Mutating a minibinder against a Clostridiaceae single-stranded DNA-binding protein

Let's begin with a lysine. It sat on a loop of our target, a single-stranded DNA-binding protein from Clostridiaceae, where the starting binder met it with both backbone and side chains. That binder was a helical protein of 73 residues. Every structure and outcome here was computed, and none was measured in a laboratory.

The target sequence: MNKVLLIGRIVKTPELRHTTEKNIPYLKFILAVDREFKNINKDKETDFIQIALWGRIAESLVEHLEKGRLINVIGRLKVGSYEIQEGERKYYAEIIAEQINFLDFKKEEKTN

The starting binder: GNEYEETERALAKFFDSDNPELDRVFMGGEGIKALRELKELLRKNGYSPKEVEIIEDFYINFWRPELLAELNQ

The lysine was the target's K12. Each step made a mutation in the best design so far and was compared with that design.

Step 1. D23P changed an aspartate in the binder's second helix that lay against the target's K12 and formed a salt bridge with it. With proline present, predicted binding fell sharply, and we kept the aspartate. No reliable binding arrangement emerged. Proline removed the charge and probably strained the helix too.

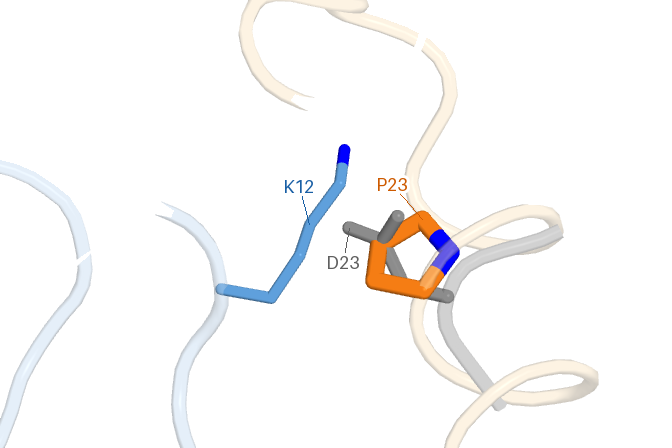
D23P laid onto the earlier pose beside target K12, with the old side chain gray, the new one orange and the target blue. Only one of the repeated predictions is pictured each time, with dashes for its possible hydrogen bonds; a bond that most other predictions lack is treated as absent in the text.

Step 2. M27I replaced a second-helix methionine that touched the target's K12 and P14, its backbone hydrogen-bonded to R17. This binder was predicted to bind worse and was set aside. Its placement became uncertain. Isoleucine is also hydrophobic, so the site may have needed methionine's flexible, unbranched shape as well.

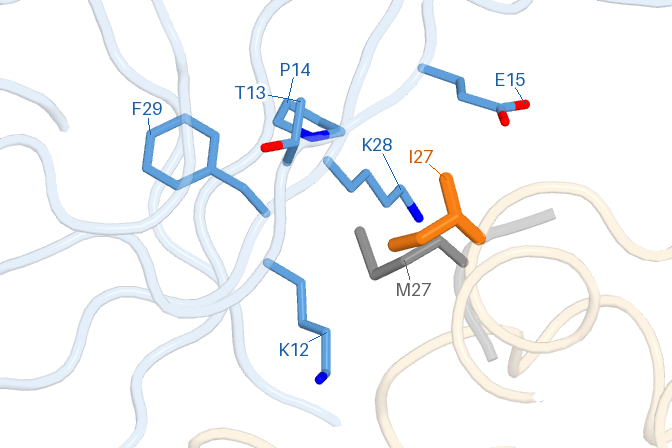
M27I with target K12, T13, P14, E15, K28 and F29.

Step 3. A69K altered a fourth-helix alanine that only grazed the target's E83. In silico it looked like a wash, so alanine stayed. The lysine found no lasting partner, and binder E8 lost touch with target E45. Position 69 probably lay too far out to matter much.

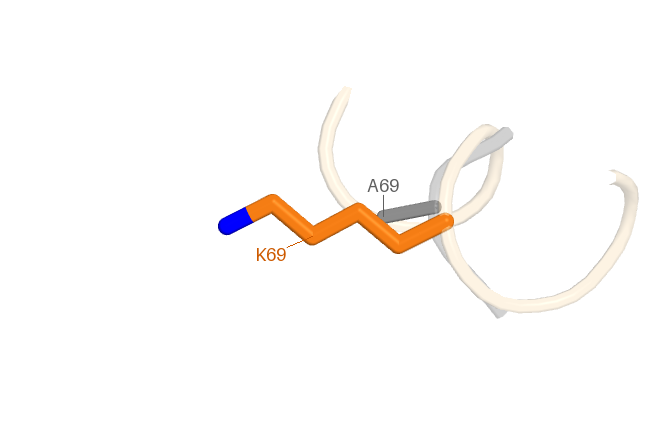
A69K, with the old binder laid onto the new pose and no target residue near enough to draw.

Step 4. E8Q changed a first-helix glutamate that rested against the target's E45. Predicted binding moved upward, and this became the best design so far. Q8 hydrogen-bonded to the backbone of target T46, and binder Y4 to target R35. The amide likely helped by removing a negative charge beside E45 while supplying a hydrogen-bond donor.

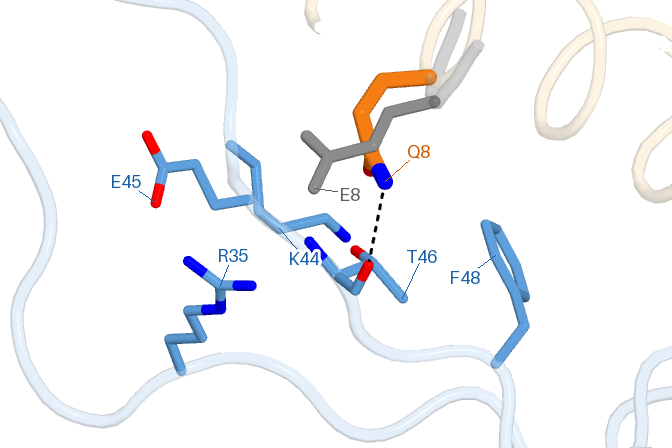
E8Q with target R35, K44, E45, T46 and F48.

Step 5. G28L put a side chain on a binder loop glycine whose backbone hydrogen-bonded to the target's R17. With leucine present, modelled binding was greatly diminished, and glycine stayed. The binder had no dependable position on the target. The loop may have needed glycine's backbone freedom, or simply lacked room.

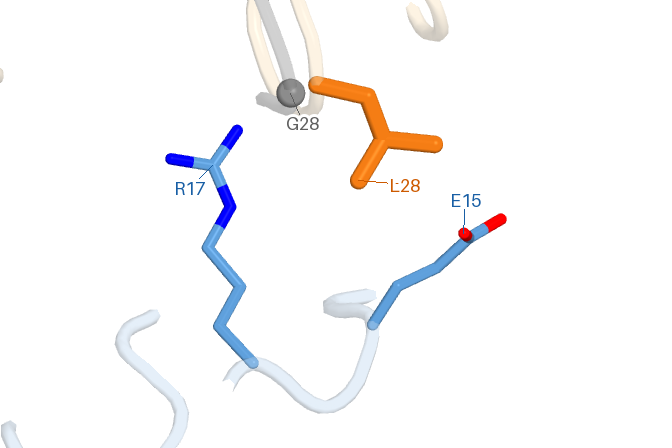
G28L with target E15 and R17.

Step 6. L68K replaced a fourth-helix leucine nestled against the target's I84 and K90. The mutant was expected to bind far worse and was dropped. It could not be placed with confidence. Trading a hydrophobic contact for a positive charge next to K90 was the likely trouble.

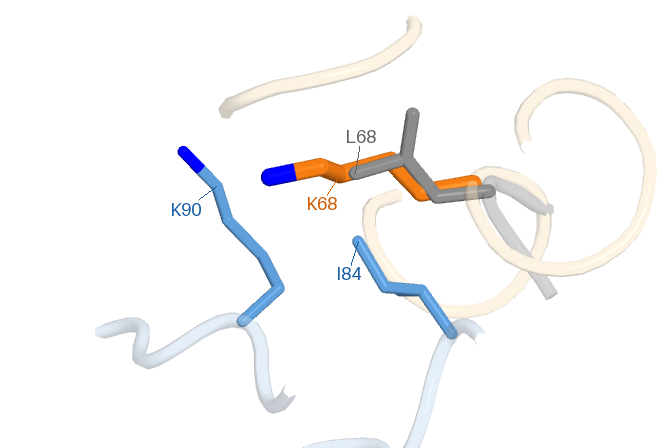
L68K laid onto the earlier pose, with target I84 and K90.

Step 7. D18Y changed the aspartate in the loop after the binder's first helix, a salt-bridge partner of the target's K67. Checked computationally, it looked like a downgrade, and we kept D18. The tyrosine only brushed K67. Binder Y4 picked up a contact with target E45, but that apparently did not repay the lost charge pair.

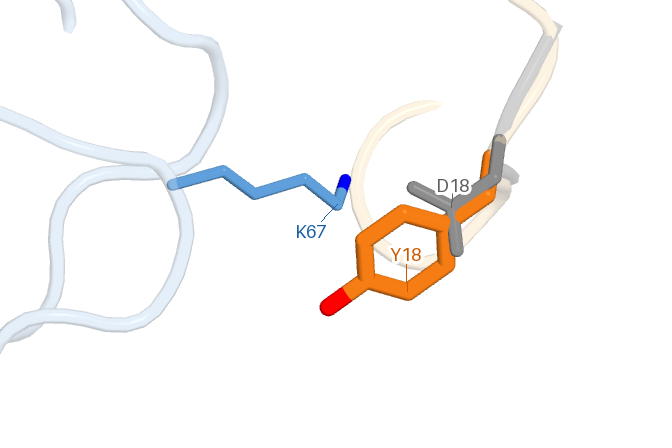
D18Y with target K67.

Step 8. E66M replaced a fourth-helix glutamate that leaned on the target's Y82. Predicted binding moved neither way, so glutamate stayed. The binder shifted, and M66 met target Q50, Y92 and E94, its backbone hydrogen-bonded to K28. Binder L67 reached target R17 and Y26, while binder L68 left target I84 and K90. Gains and losses seemed to cancel.

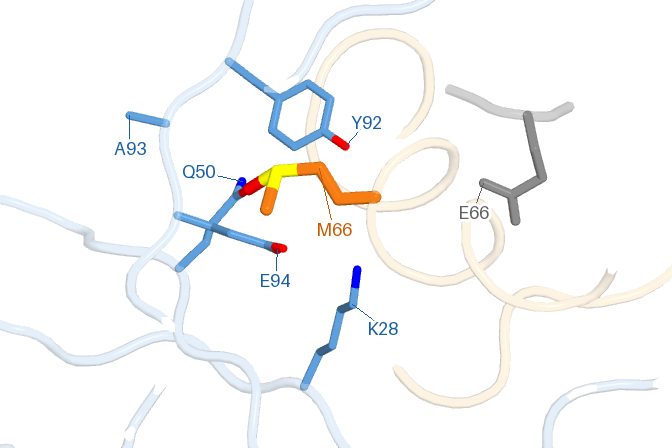
E66M, with the old binder laid onto the new pose, beside target K28, Q50, Y92, A93 and E94.

Step 9. Back in the first helix, F14L changed a phenylalanine that lay along the target's K12 and hydrogen-bonded to it through the backbone. With leucine present, computed binding was much weaker, and F14 remained. No convincing complex formed. The flat ring may have cradled the lysine's carbon chain in a way leucine could not.

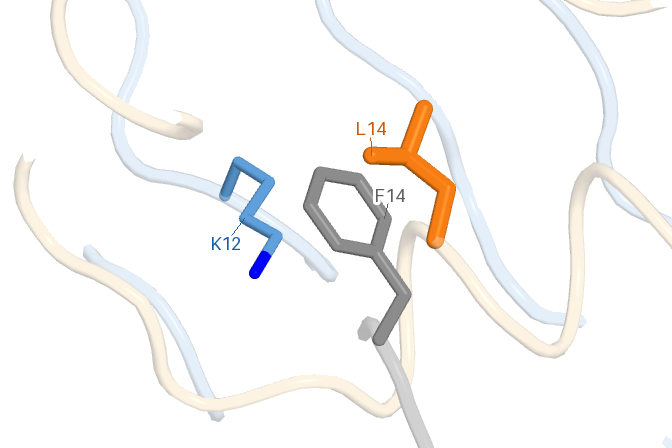
F14L with target K12.

Step 10. M27K returned to the binder methionine touching the target's K12 and P14. This design was predicted to bind far worse and was discarded. Its position on the target was unresolved. Lysine is flexible and unbranched, but charged, and would have sat near K12. Together with M27I, this suggested that both shape and nonpolar character mattered.

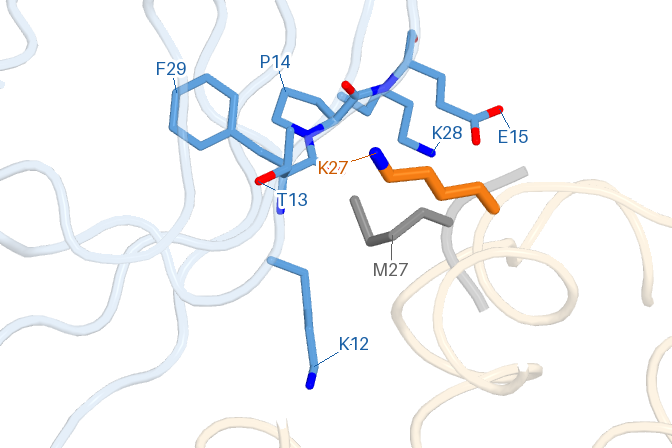
M27K laid onto the earlier pose, with target K12, T13, P14, E15, K28 and F29.

Step 11. F15N replaced a first-helix phenylalanine set among the target's V11, K12, I30 and F48, with a backbone hydrogen bond to K67. In silico it looked like a major downgrade, so F15 stayed. The prediction settled on no trustworthy arrangement. A small polar side chain probably left this largely hydrophobic patch unfilled.

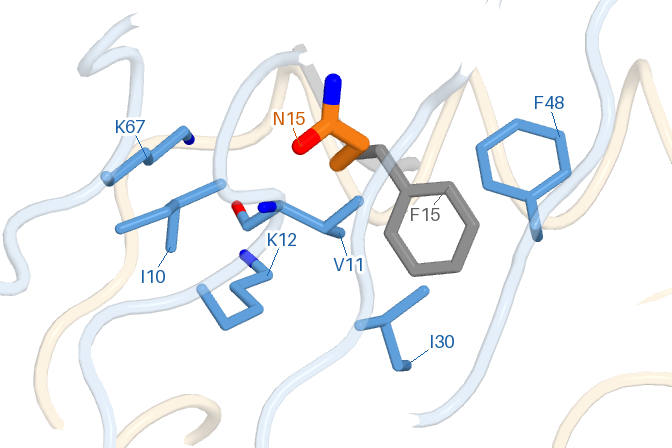
F15N with target I10, V11, K12, I30, F48 and K67.

Step 12. A12K lengthened a first-helix alanine that just reached the target's F48. The predicted direction was upward, and we carried it forward alongside E8Q. The new lysine hydrogen-bonded to the backbone of target K44. Binder Y4 engaged target E45, binder F58 met target F48, and binder R64 moved away from target R17. The longer reach may have helped seat the helix.

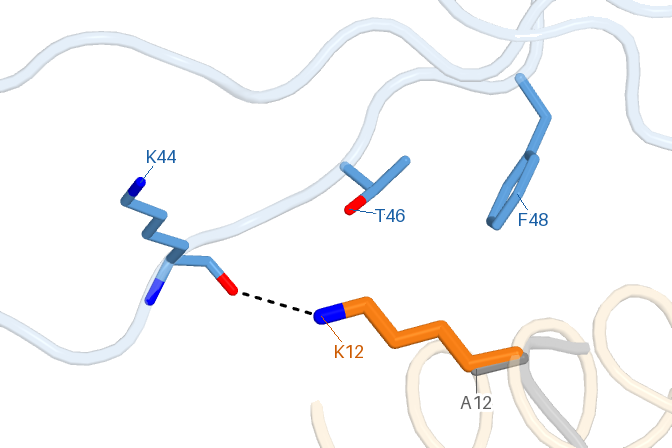
A12K with target K44, T46 and F48.

Step 13. E66W revisited the binder glutamate resting on the target's Y82. With tryptophan present, predicted binding was diminished, and E66 remained. The ring touched target Y82 and Y92, but binder L68 lost its contact with target K90. Since methionine had been tolerated, rigid bulk may have been the problem.

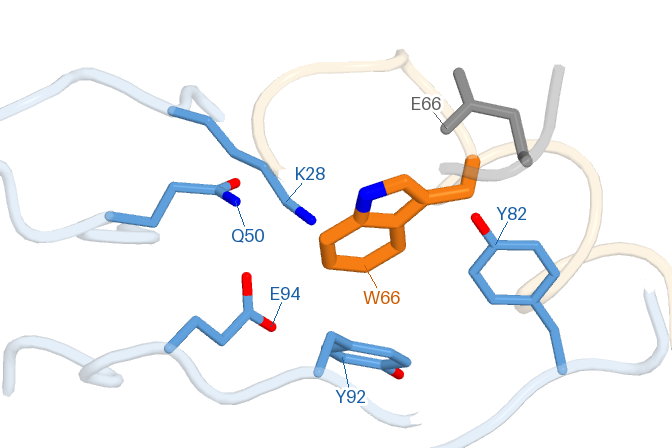
E66W with target K28, Q50, Y82, Y92 and E94.

Step 14. R64A trimmed a fourth-helix arginine that by now had no consistent partner on the target. The mutant was predicted to bind better and became the best design so far. The binder shifted, bringing A64 and I60 against target Y82 and the backbone of G29 to target R17. Binder K12 exchanged target K44 for F48, and binder W63 left target F29 and I30. Shedding a long, positive side chain plausibly let the helix settle against a surface rich in basic residues.

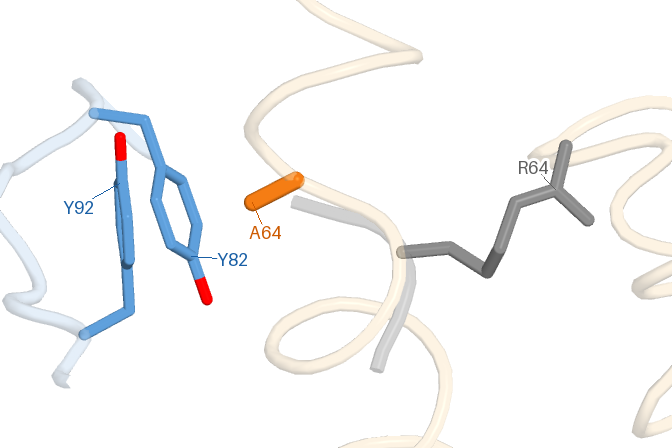
R64A, with the old binder laid onto the new pose, beside target Y82 and Y92.

Step 15. F58M changed a fourth-helix phenylalanine in contact with the target's I30 and F48. The calculation marked it a downgrade, and we kept the ring. Methionine touched I30 but missed F48, and binder N61 lost its hydrogen bond to the backbone of target Y91. New polar links, binder D57 to target K90 and binder E66 to target Y26, apparently could not offset the thinner packing.

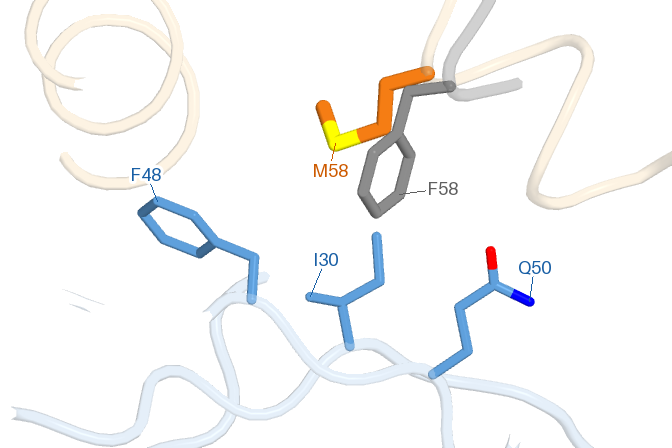
F58M with target I30, F48 and Q50.

Step 16. E66Q neutralized the binder glutamate, which now lay against the target's Y26 and formed a salt bridge with K28. Predicted binding held level, so E66 stayed. Glutamine kept the Y26 contact without the salt bridge. As with methionine, a flexible neutral side chain served about as well, suggesting that the charge contributed little.

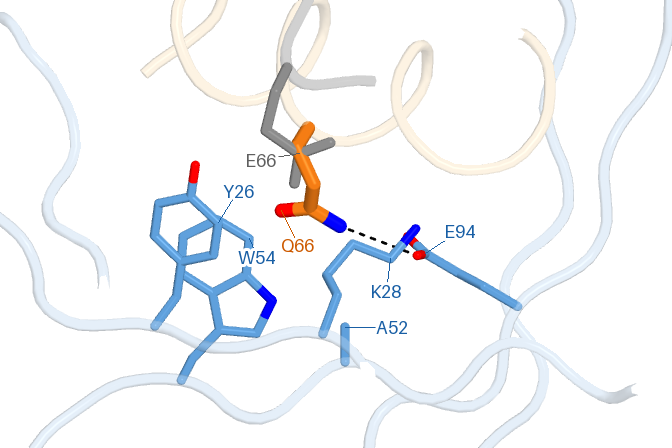
E66Q with target Y26, K28, A52, W54 and E94.

Step 17. G29W enlarged a binder loop glycine whose backbone hydrogen-bonded to the target's R17. With tryptophan present, modelled binding was enhanced, and this became the best design so far. W29 kept that bond, while neighboring G28 lost its own. Binder D16 gained a backbone hydrogen bond to target K67, and binder E66 bonded to target Y26. The ring itself made no clear target contact, so the contacts did not fully explain the gain.

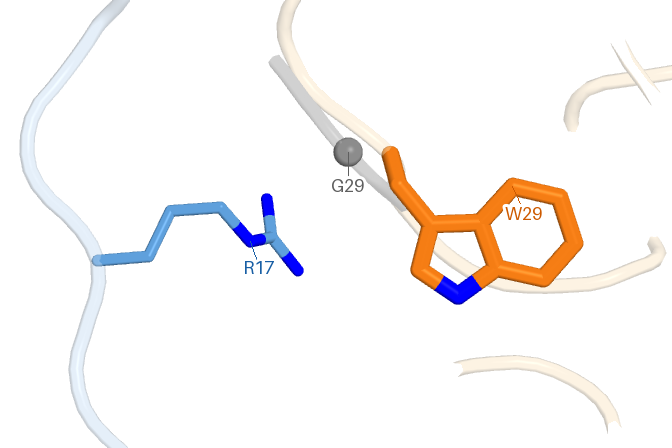
G29W with target R17.

Step 18. I60V shortened a fourth-helix isoleucine that touched the target's Y82. The two designs were predicted to bind about equally well, and isoleucine stayed. Valine still reached Y82, so the extra carbon seemed dispensable.

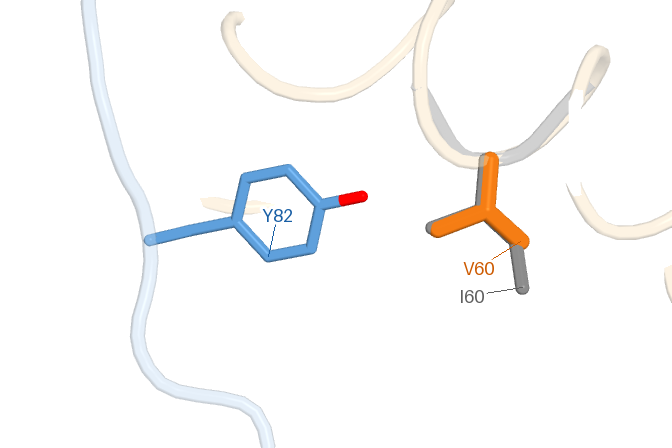
I60V with target Y82.

The best design overall was the one from step 17, carrying E8Q+A12K+R64A+G29W. It was predicted to bind far better than the starting binder, and its interface was modelled with confidence.

The final binder: GNEYEETQRALKKFFDSDNPELDRVFMGWEGIKALRELKELLRKNGYSPKEVEIIEDFYINFWAPELLAELNQ

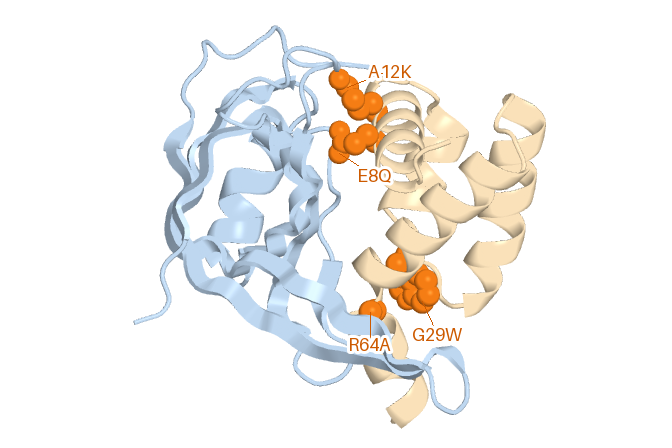
The whole final complex, with the target pale blue, the binder pale orange and the side chains that differ from the start as orange spheres.

So what did this target want? Around its K12, the predictions favored an aromatic ring at binder position 14, aspartate at 23 and methionine at 27. Over its I30 and F48, they favored phenylalanines at binder positions 15 and 58. They also preferred aspartate at 18 to pair with target K67, and leucine over lysine at 68.

At the edges, the predictions favored neutral glutamine at binder position 8 near target E45 and T46, lysine at 12 beside target F48, and a small residue at 64 against target Y82 and Y92. In the binder loop facing target R17, they favored glycine at 28 and tryptophan at 29. Positions 60, 66 and 69 were more forgiving, short of tryptophan at 66.

The things to avoid, by these predictions, were proline at 23, smaller replacements for the interface phenylalanines, branching at 27, bulk at 28, and positive charge at 27, 64 or 68, close to the target's own lysines and arginines.